# Reading a minibinder interface on a GerMN domain protein

The surface this binder covers is a run of beta strands with exposed hydrophobic side chains, bordered by acidic residues, a serine-containing loop and a nonpolar loop. It belongs to a GerMN domain-containing protein from Pseudonocardiaceae, and the sequence here may be just one domain of it.

Target: MKRALVMVALLLAGCGVQPTAPIGGSRATGAVIYLVQDGEVTPVLRPTRHESSKLSALELLAEGATPGGLYTTEVPRELGPRSVDGVTVTVTADVAALSTVAVTQIVCTAAIPQPVTLRGGGQTRGPLSCPV

Starting binder: MREMLETYRGLNPFQRLHYVLVAIHMLKRAGIPSHLYYKRRFRELVEEGASEEEVEAFFIEVLRVLDQ

Computed backbone of the complex, before any changes:
């Protein structure tokens, strides 16, 4: 069996056209968010048009899972991510009301491997580490 | 899994770490028992402050196992 190992041969012909600093969008084209599949919190790549930050990943998480797909979410659409400041994630939602699964989804989406503290609705949870 | 490596290289360093976990989770979904070993090793690498090059090499190894 021949491994057409590295289709690298294609690269040598086309390499000279692209500037070293492409114009336009960010280098990053996706964010990993944590959704639920078969009762398990699961990392899932979502494509994005812009470089993903921790905050923008949380905004994507709050948009939820595709209806009828393999994933679900316990994160409310009204999560309202406001900031991620080092180890502190601030949202508008009441964090005491979030389910354990929703908290896991948020913590894992916001940080690895550092523990995070979740603040919202005048309540605090944490510090919590992503258990995944 | 050439597409996954291209995807990885387009992600920023923070998202690359999470994408390694995507690959490890795919080992788990495929029933490959070594996913437990790779999960432990990855946690150790991150805690030890592995360089971007070391994380990429680790990701490539996970992809090789997945491609079995």
């Amino acid at each position: 069996m021949k491994r057409a190992l590295v289709m690298v041969a294609l690269l040598l012909a086309g390499c000279g056209v692209q500037p070293t600093a492409p114009i336009g969008g960010s280098r990053a084209t996706g964010a990993v968010i944590y959704l639920v599949q078969d009762g398990e919190v699961t990392p899932v790549l979502r494509p994005t048009r812009h470089e993903s930050s921790k905050l923008s990943a949380l905004e994507l998480l709050a948009e939820g899972a595709t209806p009828g797909g393999l994933y679900t979410t316990e994160v409310p659409r009204e999560l309202g991510p406001r900031s991620v400041d080092g180890v502190t994630v601030t949202v508008t939602a009441d964090v005491a009301a979030l389910s354990t699964v929703a908290v896991t989804q948020i913590v894992c989406t916001a940080a690895i491997p550092q523990p995070v503290t979740l603040r919202g609705g005048g309540q605090t949870r944490g510090p919590l580490s992503c258990p995944v | 899994m050439r597409e996954m490596l291209e995807t990885y290289r387009g992600l920023n360093p923070f998202q690359r770490l999470h994408y390694v976990l995507v690959a490890i989770h795919m080992l788990k979904r495929a029933g490959i028992p070594s996913h437990l070993y790779y999960k432990r090793r990855f946690r150790e690498l991150v805690e030890e402050g592995a360089s971007e090059e070391e994380v990429e090499a680790f990701f490539i190894e996970v992809l090789r196992v997945l491609d079995q």

The binder is a 68-residue helical miniprotein whose second helix supplies most of the interface. Every structure and every effect on binding described here is computed rather than measured. Each mutant is made from, and compared with, the best design so far, which I call the incumbent. Mutations are always in the binder, and target residues are labelled as such.

## The strand face and its borders

Y19Q replaces a helix 2 tyrosine that rests against target L45. Predicted binding is much weaker, and the mutant cannot be placed reliably on the target. Glutamine is probably a poor substitute for an aromatic ring as cover for an exposed leucine.

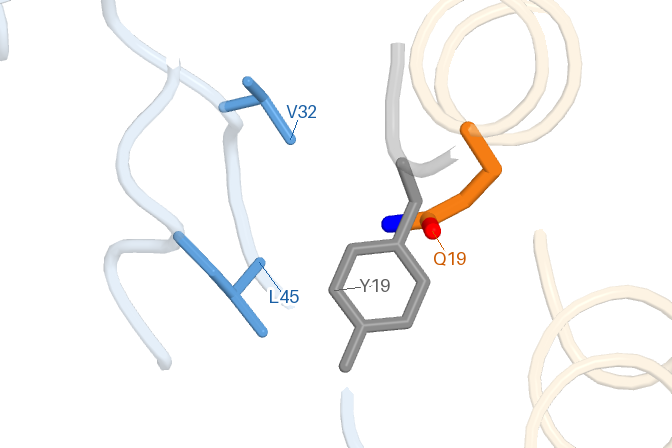
Y19Q near target V32 and L45, with the old side chain in gray, the new one in orange and target residues in blue. The close-ups each come from a single predicted structure, whose polar contacts are dashed; the text goes by what most predictions agree on, which may be fewer bonds.

L11Q changes the loop before helix 2, where the leucine lies on target G30. This is expected to hurt badly, and no dependable binding geometry emerges. Glycine leaves the target backbone exposed, and a nonpolar side chain may suit that spot better than an amide.

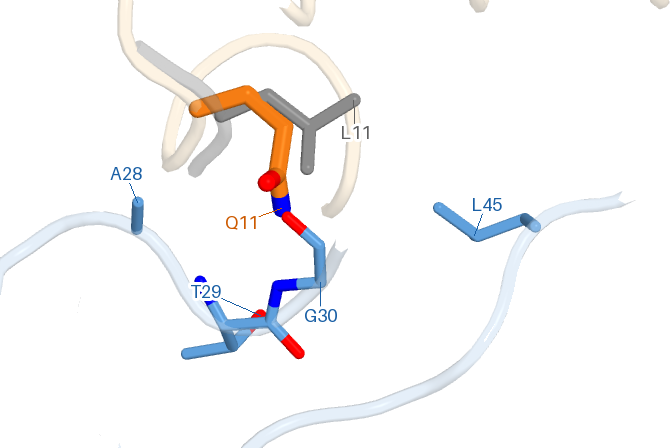
L11Q, laid onto the earlier design's pose, with target A28, T29, G30 and L45.

R2E+K28E reverses two charges. Binder R2 has no consistent partner on the target, while K28 forms a salt bridge with target E40. The result is a large predicted loss, with the binder's position uncertain. Repulsion from target E40 is a plausible cause, although R2E could contribute.

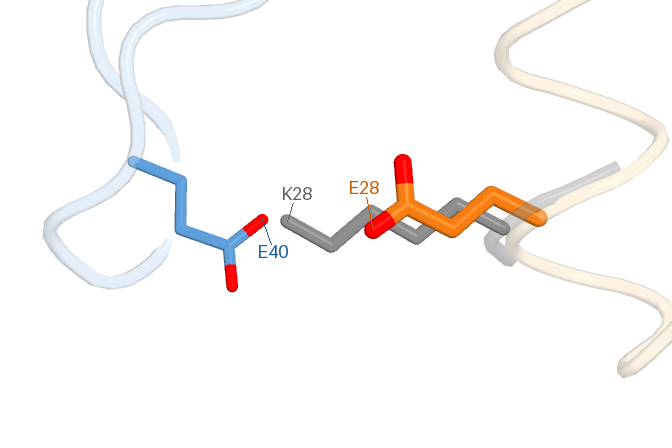
K28E beside target E40.

L11F puts an aromatic ring in place of the leucine over target G30. The mutant is a far poorer predicted binder. The ring reaches target A28, G30 and L45, but binder Y19 loses target L45 and binder F14 loses target A111. The extra bulk seems to displace Y19. Taken with L11Q, this suggests that both size and hydrophobicity matter here.

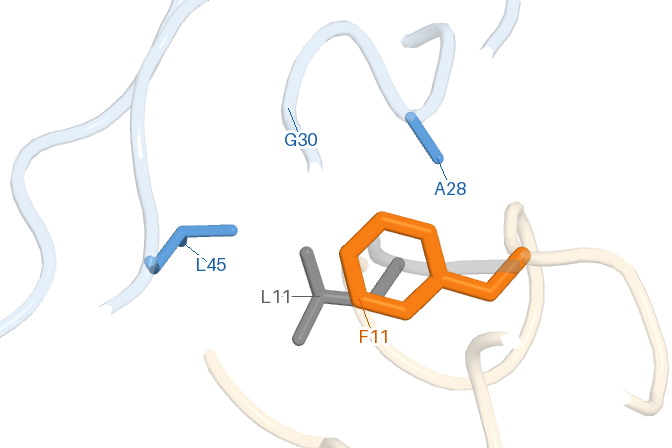
L11F among target A28, G30 and L45.

G10L+R29Y alters a glycine that grazes target R27, A28 and T29, and an arginine that pairs with target D38. Predicted binding is far weaker. L10 only brushes target R27 and T29, Y29 only brushes target Q37 and D38, and binder F14 loses target A111. Giving up a salt bridge for so little packing is probably costly, but the two mutations cannot be separated.

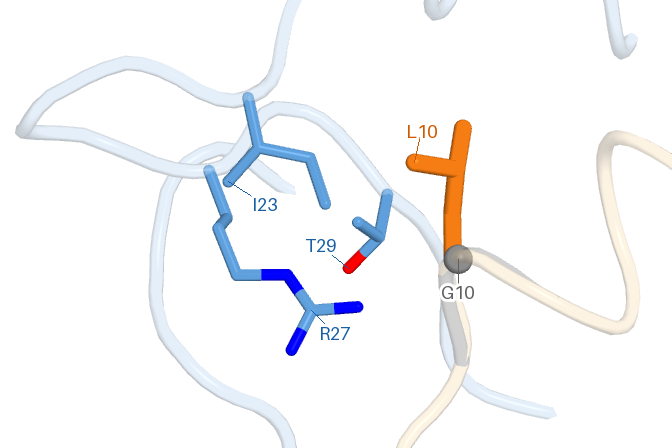
G10L with target I23, R27 and T29, the old binder laid onto the new pose.

R2E+K39E changes the noncontacting R2 together with a helix 3 lysine that leans on target V132. The pair is predicted to be very harmful and yields no trustworthy complex. Target V132 ends the modelled chain, so its terminal carboxylate might repel a glutamate. However, R2E is present in both charge-reversal mutants and could be responsible in either.

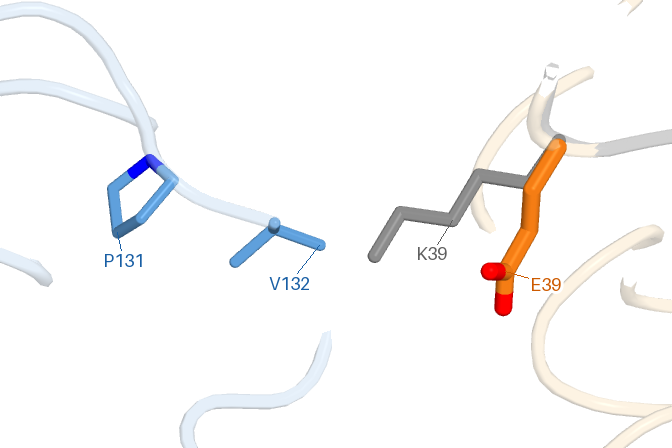
K39E, laid onto the earlier design's pose, near target P131 and V132.

Y19N+H25F replaces the tyrosine on target L45 and a histidine lying across target T42 and P43. A large predicted loss follows, and the docking is unresolved. Given Y19Q, losing the tyrosine may be explanation enough, so this says little about H25F.

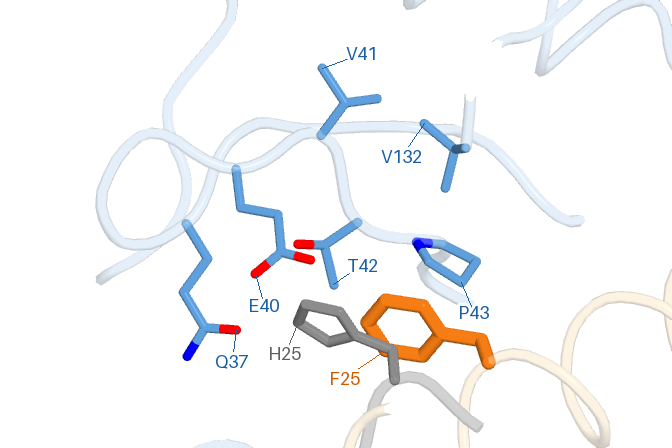
H25F with target T42, P43 and surrounding residues.

G10E adds an acidic side chain where the glycine skims target R27, A28 and T29. It is expected to hurt. Despite the nearby arginine, the glutamate makes only the same glancing contacts, and binder F14 again loses target A111. Glycine ends helix 1 and may allow a turn that both glutamate and leucine strain.

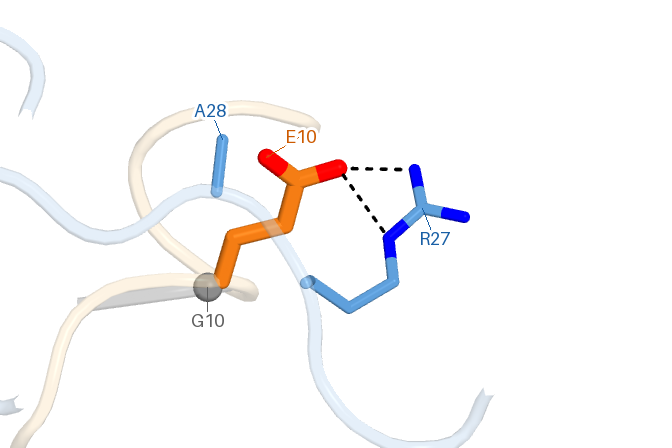
G10E near target R27 and A28.

## The serine loop and the central hydrophobic patch

F14R+L36R introduces two arginines. Binder F14 sits against target K54, A110 and A111, while L36 has no lasting target contact. Predicted binding is stronger, and this mutant becomes the incumbent. R14 hydrogen bonds to the backbone of target S52 and S53 and to the S52 side chain, and lies along target S53 and K54. Binder Q15 also gains contact with target S52. Arginine's hydrogen bond donors appear well suited to this polar loop. R36 still has no steady partner, though an indirect contribution cannot be excluded.

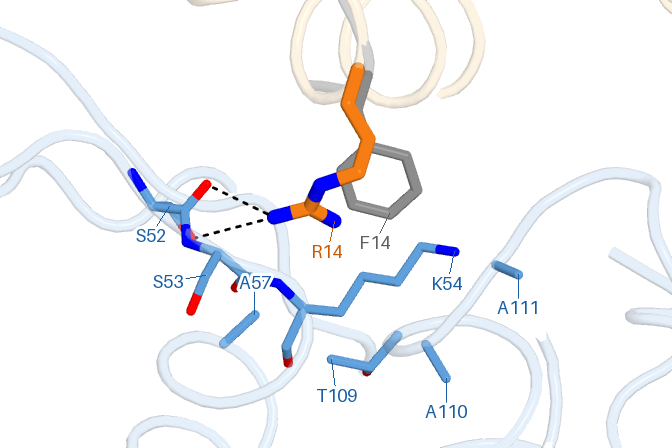
F14R with target S52, S53, K54, A110, A111 and their neighbors.

R14A+H18M changes that arginine on the serine loop and a histidine that contacts target V32, Y34 and I112 while hydrogen bonding to Y34. This is a much poorer predicted binder, with no well-defined placement. Neither replacement can reproduce the old side-chain hydrogen bonds, so both may share the blame.

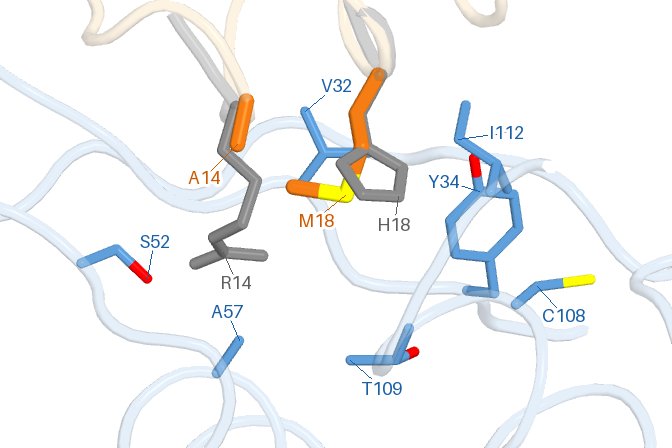
H18M and R14A, laid onto the earlier design's pose, with target residues including V32, Y34, S52 and I112.

N12D+H18Q changes the same histidine, plus an asparagine that hydrogen bonds to target E51 and the backbone of target S52. The combination is predicted to be harmful. D12 loses those bonds and brings a negative charge close to target E51. Q18 touches target V32 and A111, but no longer Y34 or I112. Either the repulsion or the missing ring could account for the loss.

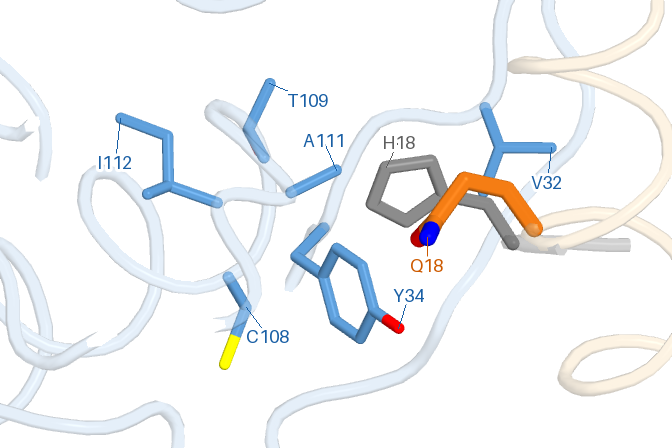
H18Q with target V32, Y34, A111, I112 and nearby residues.

V22A trims a valine seated on target V32 and P43. Predicted binding is much weaker, and the model finds no convincing arrangement. Alanine generally favors helices, so the likelier problem is a gap left in the hydrophobic center of the interface.

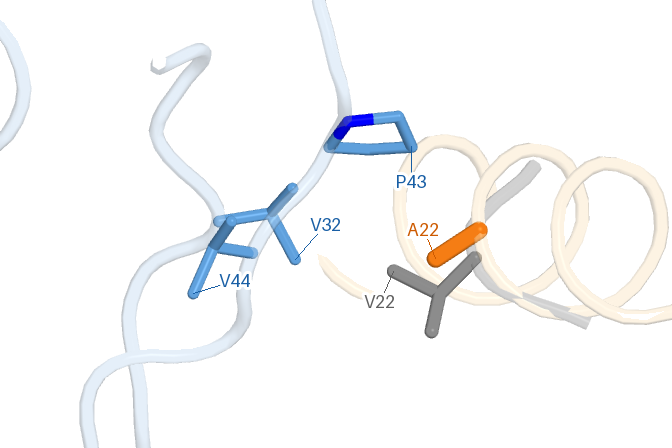
V22A, laid onto the earlier design's pose, with target V32, P43 and V44.

## The flanking loops and the strand backbone

E6D+V46A shortens a helix 1 glutamate with no regular target contact and a helix 3 valine that meets target P113. This is a predicted gain, and both mutations are carried forward. A46 still touches target P113, while binder F42 now reaches target I112 and binder E47 reaches target P113. A smaller side chain may let helix 3 settle closer, although the role of E6D is not isolated.

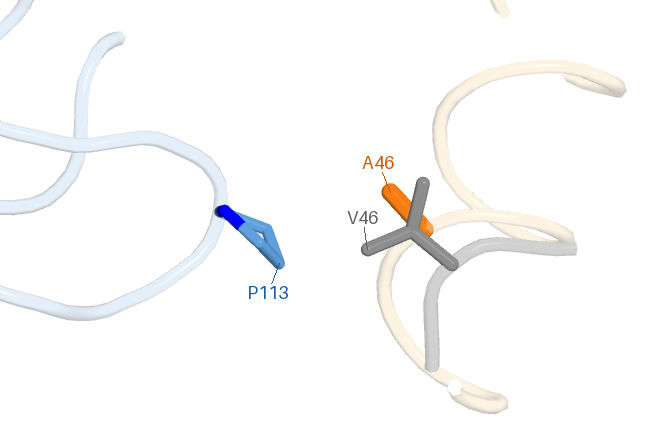
V46A against target P113.

R14S substitutes a short polar residue for the arginine that bonds to the backbone of target S52 and lies on target S53 and K54. The predicted loss is large, and the binding geometry becomes unreliable. Polarity alone seems insufficient, presumably because serine lacks the reach.

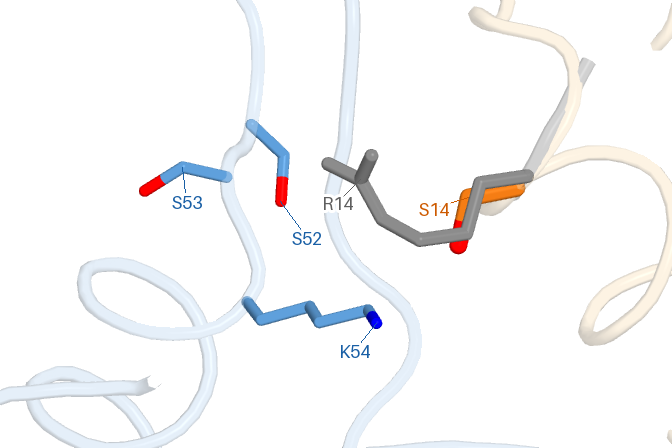
R14S, laid onto the earlier design's pose, with target S52, S53 and K54.

R14S+L21F combines that substitution with a change to a leucine touching target I112. Predicted binding is weaker than the incumbent's. S14 just grazes target K54, while F21 keeps the contact with target I112. Binder F42 loses that isoleucine, and binder K39 loses a hydrogen bond to the backbone of target P131. The drop is milder than with R14S alone, so L21F may partly compensate, but it is untested alongside R14.

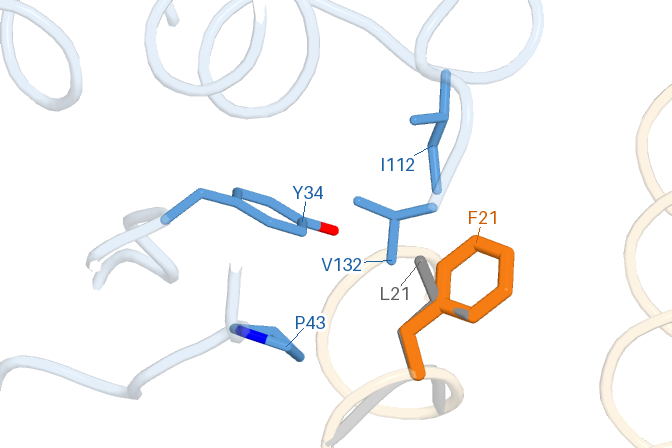
L21F with target Y34, P43, I112 and V132, the old binder laid onto the new pose.

Q15N shortens a glutamine that contacts target A31 and hydrogen bonds to target S52 and the backbone of target V32. It is expected to help, and the mutant becomes the incumbent. N15 keeps those interactions and adds a hydrogen bond to the backbone of target G30. Binder L11 gains target L45 and binder Y19 gains target V32, while binder L21 leaves target I112 and K39 loses its bond to target P131. The shorter amide plausibly draws this end of helix 2 toward the strands.

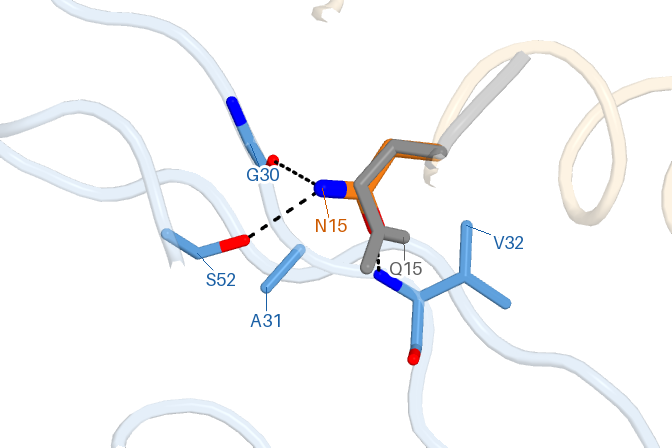
Q15N with target G30, A31, V32 and S52, the old binder laid onto the new pose.

## The interface as a whole

The best design carries E6D+F14R+Q15N+L36R+V46A. It is a far better predicted binder than the start, and its interface is modelled with confidence.

Final binder: MREMLDTYRGLNPRNRLHYVLVAIHMLKRAGIPSHRYYKRRFRELAEEGASEEEVEAFFIEVLRVLDQ

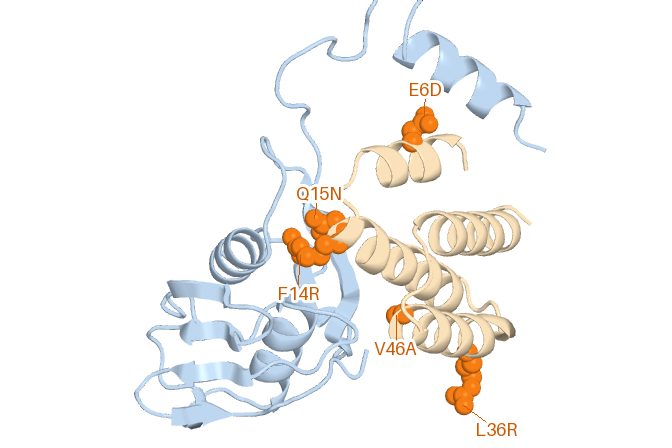
The final complex, with the target in pale blue, the binder in pale orange and side chains that differ from the start as orange spheres.

On the strands, the predictions favor closely fitted hydrophobic side chains: leucine at binder position 11 over target G30 and L45, tyrosine at 19 over target V32 and L45, and valine at 22 over target V32 and P43. Histidine at 18 adds packing and a hydrogen bond to target Y34, though it is only tested in double mutants.

Around that center, they favor polar groups of suitable length: a long arginine at 14 for the serine loop, a short asparagine at 15 for the strand backbone, and probably a neutral amide at 12 beside target E51. Paired mutations also suggest keeping K28 and R29 opposite target E40 and D38, and a small residue at 46 against target P113.

The predictions argue against amides at 11 or 19, an aromatic ring at 11, small residues at 14 or 22, and replacing G10. More tentatively, they also disfavor acidic residues at 12, 28 and 39.